Interviewer: A glutamate on a target loop sits where the nanobody's CDR1 and CDR3 meet. The target is a DUF4439 domain-containing protein from an Actinomycetes bacterium, possibly just one domain of it.

Its sequence is: MSVIDDLQSALAGEHAAVYGYGVIGGRLSGSKKAQALAGLNEHRSTRDQLSRLIVSRGAEPVPAEPSYVVDVSTGKQSQLVSTAINIEDRLCVRYANLVLNTDQGARTLAIAQLQGCAVRSALWSKTAQAFPGLVEATPQP

The starting nanobody is: QLQLVESGGGLVQAGGSMRLSCAASRNIDHYILGWHRQAPGKQRELVAKIRNDEPNYADSVKGRFTISRDNTKNTVYLQMNSLKVEDTAVYYCAAQHMYLGLSYWGQGTQVTVSS

Predicted starting complex, target first:
């Protein structure tokens, strides 16, 4: 795929992340809400950086879809946290693909964002573990 | 949501031609557009698709059908020539987001080829 296609794929993923974080952030409380708002701000910033890279390479940035399906059917905090993990894990895949590109600006952004997505996914996973049967640590591979 | 509305179907004599149109409710620049068909008692099958300006066709329609798009009109077309009775089907317009995999479908238009 071209650098433009890889950048557009990442941007499309960030549009979905901004939407999804908006939805889950409106339903989370306490420290989880603060974590979601921080993630929302980071994804907005990355979205804007990707748009600038795409424009600088002579293409029109892919627009956000009007809405996205975000599963909030149970209303449970654990479902909202799982949604955040899924958002970050899907973005990790898109940035891993972008890292393979020879375009230096795209690679530099991709490396930073791959690390960012992986860290956010890990932090959400630690938050999910905070609800086990207390004395039971969730087994990790 | 992306809405797709097909038009141009109807009755046509074998050997004849027909052009289908599909109007999209918004910009289609970042979508793969396609036409599928479903004959009575059969599964829906891909007829043609177009990514940017690169078309692909099912073997059964190569050389007879041409897919094209006009992004300024948010419209995709299927020109069908040398029509055969086996081309009789409901034809569906489809759009798939290039980067998200989201798919949208029209309600379909009937094409009937009489001998």
């Amino acid at each position: 795929m071209s650098v433009i296609d890889d950048l557009q794929s990442a941007l499309a993923g960030e549009h979905a992340a901004v939407y999804g974080y908006g939805v889950i952030g409106g339903r989370l409380s306490g420290s989880k809400k603060a974590q979601a708002l921080a993630g929302l701000n980071e994804h907005r910033s990355t979205r804007d950086q990707l748009s600038r890279l795409i424009v600088s390479r002579g293409a029109e940035p892919v627009p956000a879809e009007p809405s996205y399906v975000v599963d909030v059917s149970t209303g449970k905090q654990s479902q909202l946290v799982s949604t955040a993990i899924n958002i970050e894990d899907r973005l990790c895949v898109r940035y891993a693909n972008l890292v393979l590109n020879t375009d230096q600006g795209a690679r530099t952004l991709a490396i930073a964002q791959l690390q960012g997505c992986a860290v956010r996914s890990a932090l959400w996973s630690k938050t999910a573990q905070a609800f086990p049967g207390l004395v039971e640590a969730t087994p990790q591979p | 949501q992306l809405q797709l509305v097909e038009s141009g179907g109807g009755l046509v004599q074998a050997g004849g031609s027909m052009r289908l149109s599909c109007a999209a409710s918004r910009n289609i620049d970042h979508y793969i557009l396609g036409w599928h068909r479903q004959a009575p008692g059969k599964q829906r099958e891909l007829v043609a698709k177009i990514r940017n300006d690169e078309p692909n066709y099912a073997d059964s329609v190569k050389g007879r059908f041409t897919i094209s798009r006009d992004n300024t009109k948010n419209t995709v077309y299927l020109q069908m020539n040398s029509l055969k009775v086996e081309d009789t089907a409901v034809y569906y317009c489809a759009a798939q987001h290039m980067y998200l995999g989201l798919s949208y479908w029209g309600q379909g238009t009937q094409v009937t080829v009489s001998s």

What surrounds that glutamate?

Designer: It is target E65, numbering each chain sequentially rather than by an antibody scheme. Binder R26 forms a salt bridge with it, Y31 and Y104 hydrogen-bond to it, and H97 rests against it. Nearby, binder Y99 lies along a target helix. All structures and binding effects here are computed, not measured.

Interviewer: Binder H30, in CDR1, leans on target V62. What does H30F do?

Designer: It is predicted to be severely damaging in the starting design. The mutant has no reliable placement on the target, so contacts cannot explain why.

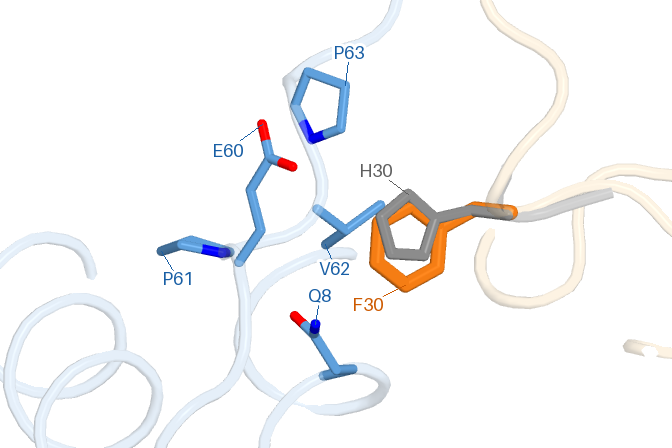
H30F is overlaid on the earlier pose near target Q8 and E60 to P63, with the old side chain gray, the new one orange and target residues blue. Each close-up shows one of several predicted models, with close polar atoms joined by dashes; a bond that most other predictions lack is treated as absent in the text.

Interviewer: In CDR3, Y99 hydrogen-bonds to target D5, packs against D5, Q8, S9, A12 and V62, and bonds to R94 through its backbone. What about Y99D?

Designer: That mutant is predicted to bind far more weakly, and its pose is uncertain. Aspartate probably gives up the ring's broad packing while bringing a negative charge near target D5.

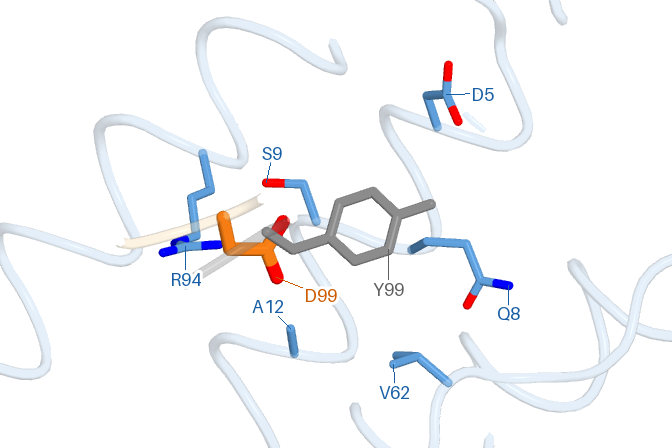
Y99D is laid onto the earlier pose beside target D5, Q8, S9, A12, V62 and R94.

Interviewer: D29, in CDR1, has no lasting contact with the target. How does D29K fare?

Designer: The modelled interface improves, making this the current lead. K29 lies against target E60, and a positive side chain plausibly suits that acidic neighbor better than a negative one.

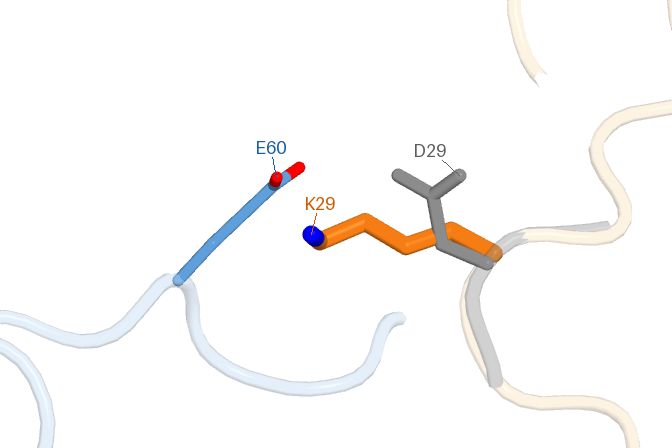
D29K is shown with target E60.

Interviewer: With K29 now against target E60, what follows from K29R?

Designer: It is predicted to be tolerated, with no clear gain, so lysine stays. Arginine forms a salt bridge with E60, which suggests that either long, positive side chain can serve.

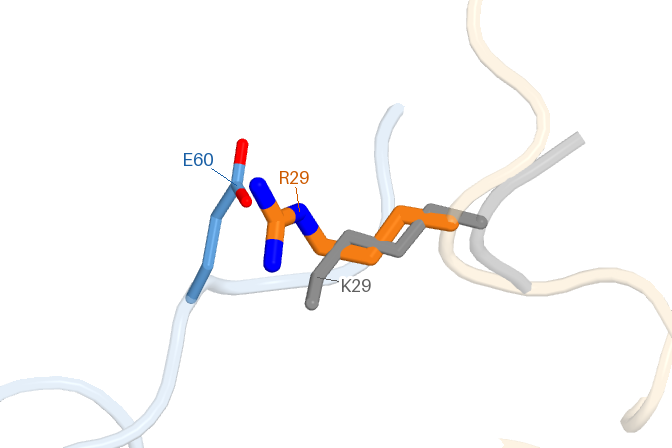
K29R appears beside target E60.

Interviewer: Back at Y99, which spans the target helix from D5 to A12, how does Y99L compare?

Designer: It is computed to be highly unfavorable, and no dependable pose emerges. Leucine is hydrophobic but lacks both the flat ring and the hydroxyl, so hydrophobicity alone seems insufficient.

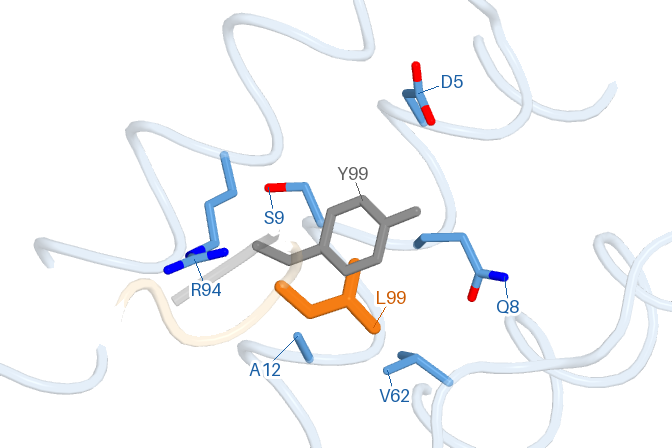
Y99L is superimposed on the earlier pose near target D5, Q8, S9 and A12.

Interviewer: And Y99T, replacing the same ring and its hydrogen bond to target D5?

Designer: The modelled interface deteriorates sharply, again without a settled pose. Threonine has a hydroxyl, but is probably too short to place it as tyrosine does or to cover the helix.

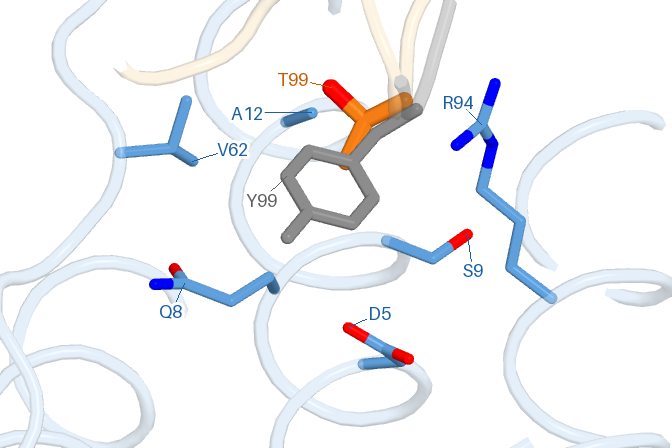
Y99T is set on the earlier pose alongside target D5, Q8, S9 and A12.

Interviewer: H97V+Y99R+L100I changes CDR3 residues that touch target E65, the helix around S9, and A12, respectively. What happens?

Designer: Much weaker binding is predicted, with no trustworthy arrangement of the complex. Losing Y99 could be enough, given the single mutants, but the individual effects cannot be separated.

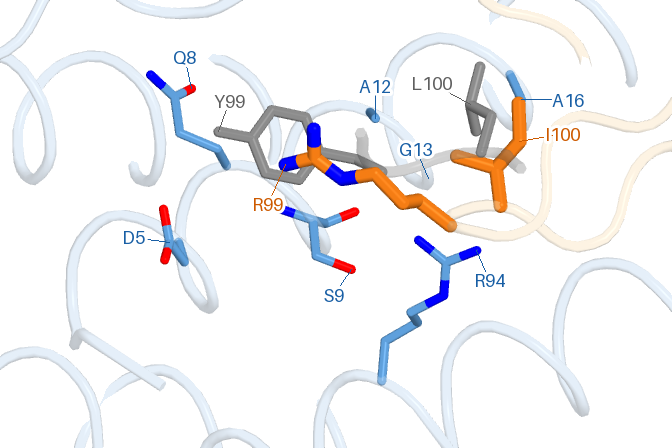
The Y99R+L100I part of the mutant is shown with target D5, Q8, S9, A12, G13, A16 and R94.

Interviewer: L33M+G101D+L102G alters one CDR1 residue and two in CDR3, none in steady contact with the target. How does it do?

Designer: The combination is predicted to be advantageous and joins D29K in the current lead. The new residues make no steady target contact either. Elsewhere, binder K29 gains a salt bridge with target E60, while binder Q1 loses a hydrogen bond to target S67. The loops may settle differently, but that is an inference, and no single mutation can take the credit.

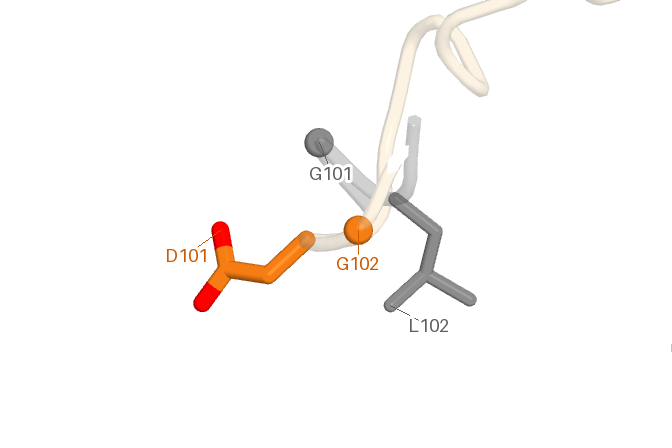
The G101D+L102G part of the mutant is shown, with no target residue close enough to draw.

Interviewer: Binder R26 pairs with target E65 and rests on P66, K29 pairs with target E60, and L100 touches target A12. What about R26N+K29N+L100E?

Designer: It is computed to be strongly unfavorable, leaving the pose unresolved. Removing two positive charges and adding a negative one probably suits this acidic site poorly, though each mutation's share is unknown.

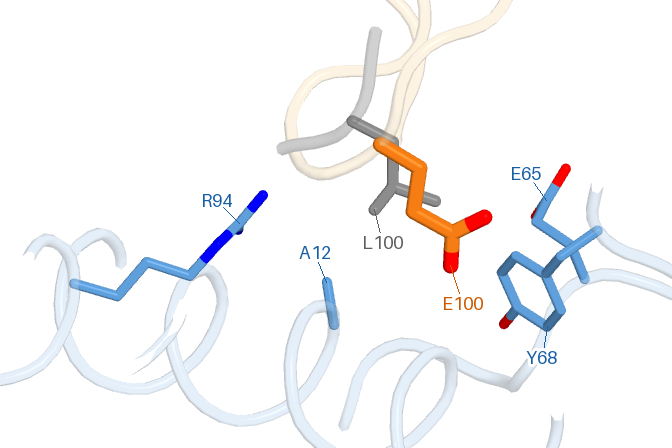
L100E from this mutant is overlaid on the earlier pose near target A12, E65, Y68 and R94.

Interviewer: Y31K+Y99V+L100N replaces CDR1's tyrosine, bonded to target E65, along with the ring on the helix and the leucine at target A12. What is the result?

Designer: The modelled interface deteriorates greatly, and the nanobody cannot be placed with confidence. That fits the other Y99 replacements, so it says little about Y31K or L100N individually.

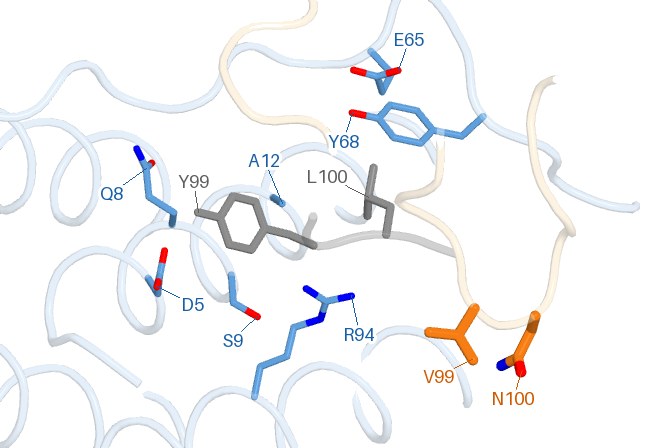
Y99V+L100N from this mutant is laid onto the earlier pose with target D5, Q8, S9, A12, E65, Y68 and R94.

Interviewer: What does R26N do alone, where arginine meets target E65 and P66?

Designer: This mutant is predicted to bind much more weakly. N26 only grazes P66, the salt bridge is gone, and binder H97 no longer packs against E65. A short, neutral side chain apparently lacks the reach and charge to hold this target loop.

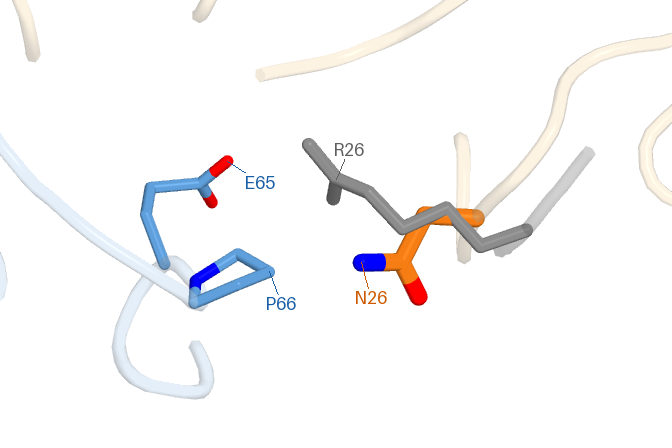
R26N is shown beside target E65 and P66.

Interviewer: M98, in CDR3, only brushes target D5. How does M98G turn out?

Designer: It is predicted to be very damaging, with no convincing pose. So faint a contact doesn't explain the loss. Glycine may make the backbone too flexible to hold the neighboring Y99 in position.

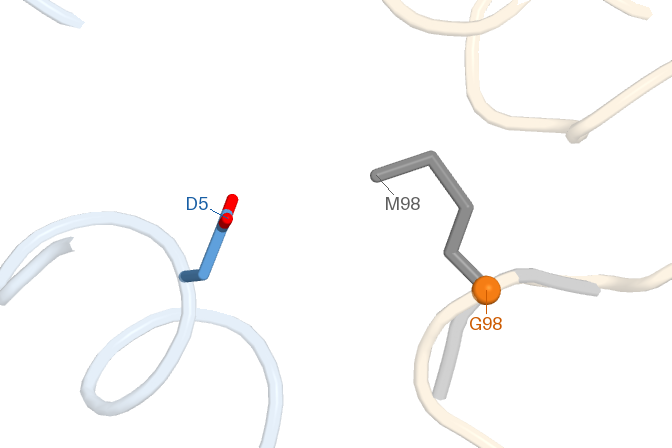
M98G appears with target D5.

Interviewer: H30 still rests against target V62. What does H30F do in the current lead?

Designer: Here it is predicted to bind more tightly, and the mutation is carried forward. F30 packs against target E60, V62 and P63, so the larger, nonpolar ring seems to cover more of that loop. The same mutation is computed to be very unfavorable in the starting design. D29K and L33M+G101D+L102G may help accommodate the ring, but which of them matters is unresolved.

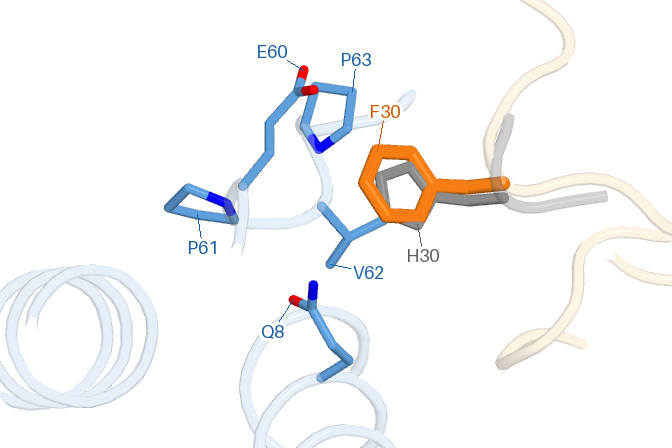
H30F is shown among target Q8, E60, P61, V62 and P63.

Interviewer: Binder H97 sits against target E65. What comes of H97Y?

Designer: It is computed to be highly unfavorable. Yet Y97 packs against target V62 and E65 and hydrogen-bonds to the backbone of P63, while binder L100 gains contact with target Y68. These contacts don't account for the outcome, although the bigger ring might strain the fit between the loops.

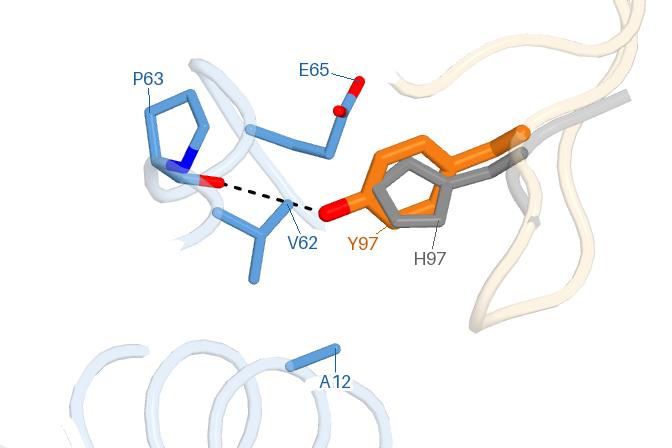
H97Y is drawn with target A12, V62, P63 and E65.

Interviewer: And L100N by itself, at the leucine touching target A12?

Designer: It is predicted to be tolerated, with essentially no change, and the current lead keeps leucine. N100 makes only glancing contact with target E65 and R94, while binder H97 trades its packing against E65 for a hydrogen bond. Either the A12 contact contributes little or that rearrangement compensates.

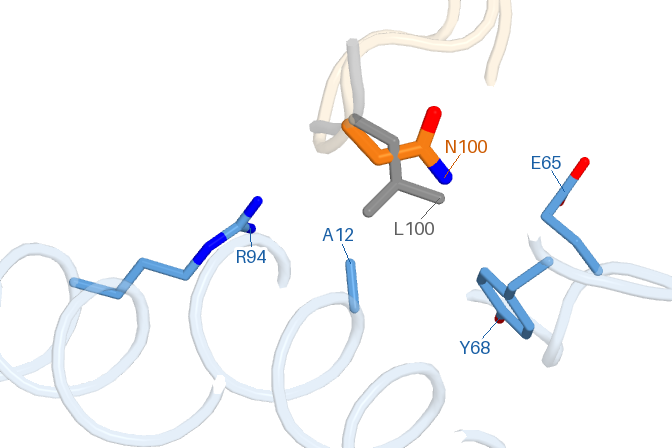
L100N is shown near target A12, E65, Y68 and R94.

Interviewer: In the current lead, CDR2's R51 forms a salt bridge with target D5, H97 touches target E65, and Y99 covers target D5, Q8 and S9. What about R51Y+H97R+Y99N?

Designer: Far weaker binding is predicted, and no reliable pose remains. Removing both R51 and Y99 may leave target D5 without its partners, but the effects of R51Y and H97R are not isolated.

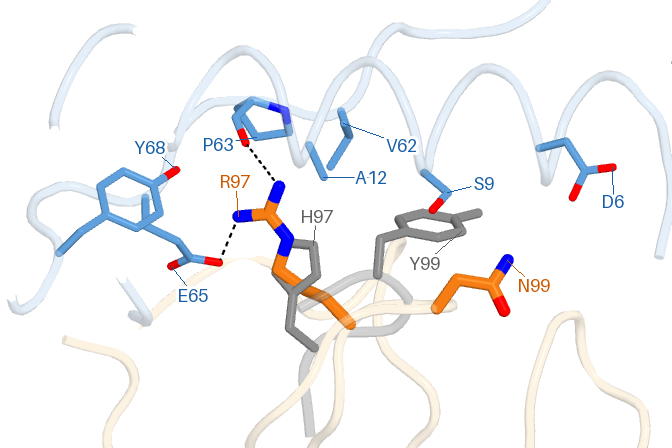
The H97R+Y99N part of the mutant is shown with target D6, S9, A12, V62, P63, E65 and Y68.

Interviewer: R26K swaps the arginine at target E65 and P66 for lysine. How does that compare?

Designer: The modelled interface deteriorates, so arginine stays. K26 keeps the salt bridge but loses the packing against P66, and binder H97 loses its packing against E65. The setback is milder than with asparagine in the earlier lead, suggesting that charge supplies part of arginine's value and its length and flat guanidinium group supply more.

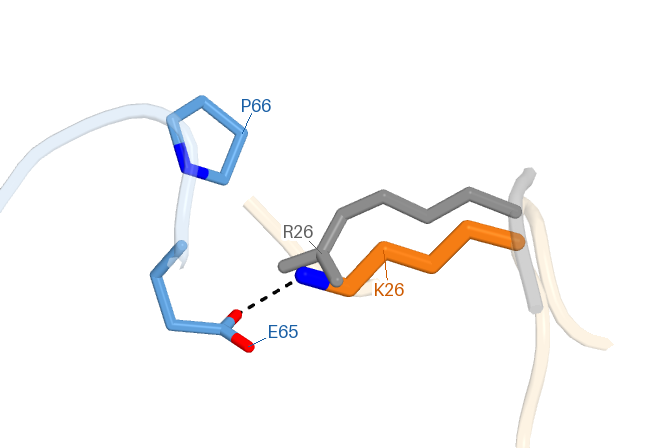
R26K is drawn beside target E65 and P66.

Interviewer: Which design ranks best overall?

Designer: The one carrying D29K+H30F+L33M+G101D+L102G. It is predicted to bind far more tightly than the start, with a confidently modelled interface.

Its sequence is: QLQLVESGGGLVQAGGSMRLSCAASRNIKFYIMGWHRQAPGKQRELVAKIRNDEPNYADSVKGRFTISRDNTKNTVYLQMNSLKVEDTAVYYCAAQHMYLDGSYWGQGTQVTVSS

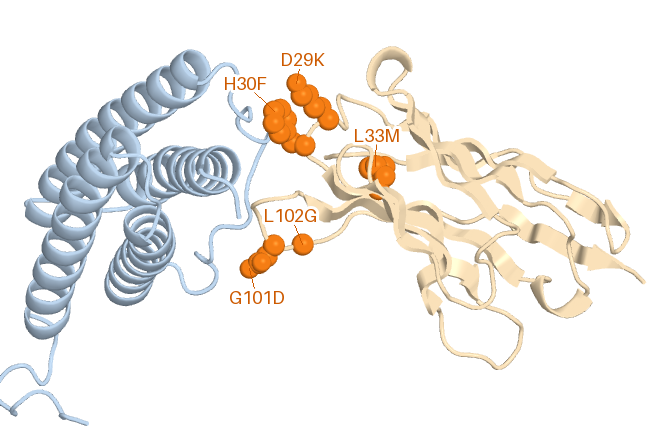
The whole final complex has the target in pale blue and the binder in pale orange, with side chains that differ from the start as orange spheres.

Interviewer: So what does this target want from a binder?

Designer: The predictions favor positive charges facing its acidic residues, and aromatic rings along its helix and loop. At the helix, they favor tyrosine at binder position 99, packing against target D5, Q8 and S9 and hydrogen-bonding to D5. At target E65 and P66, they favor arginine at binder position 26, with histidine at 97 alongside. Along target E60 to P63, they favor lysine or arginine at binder position 29 and phenylalanine at 30, though that ring helps only with the other retained mutations present.

L33M+G101D+L102G is favored as a set, and position 100 accepts asparagine as well as leucine. Binder Y31 and R51 contact target E65 and D5, respectively, but neither is tested alone.

The predictions argue against small or aliphatic replacements for Y99, shorter side chains at 26, glycine at 98 and tyrosine at 97. Those last two also show that a residue with little target contact can matter greatly, and that added contacts need not mean tighter predicted binding.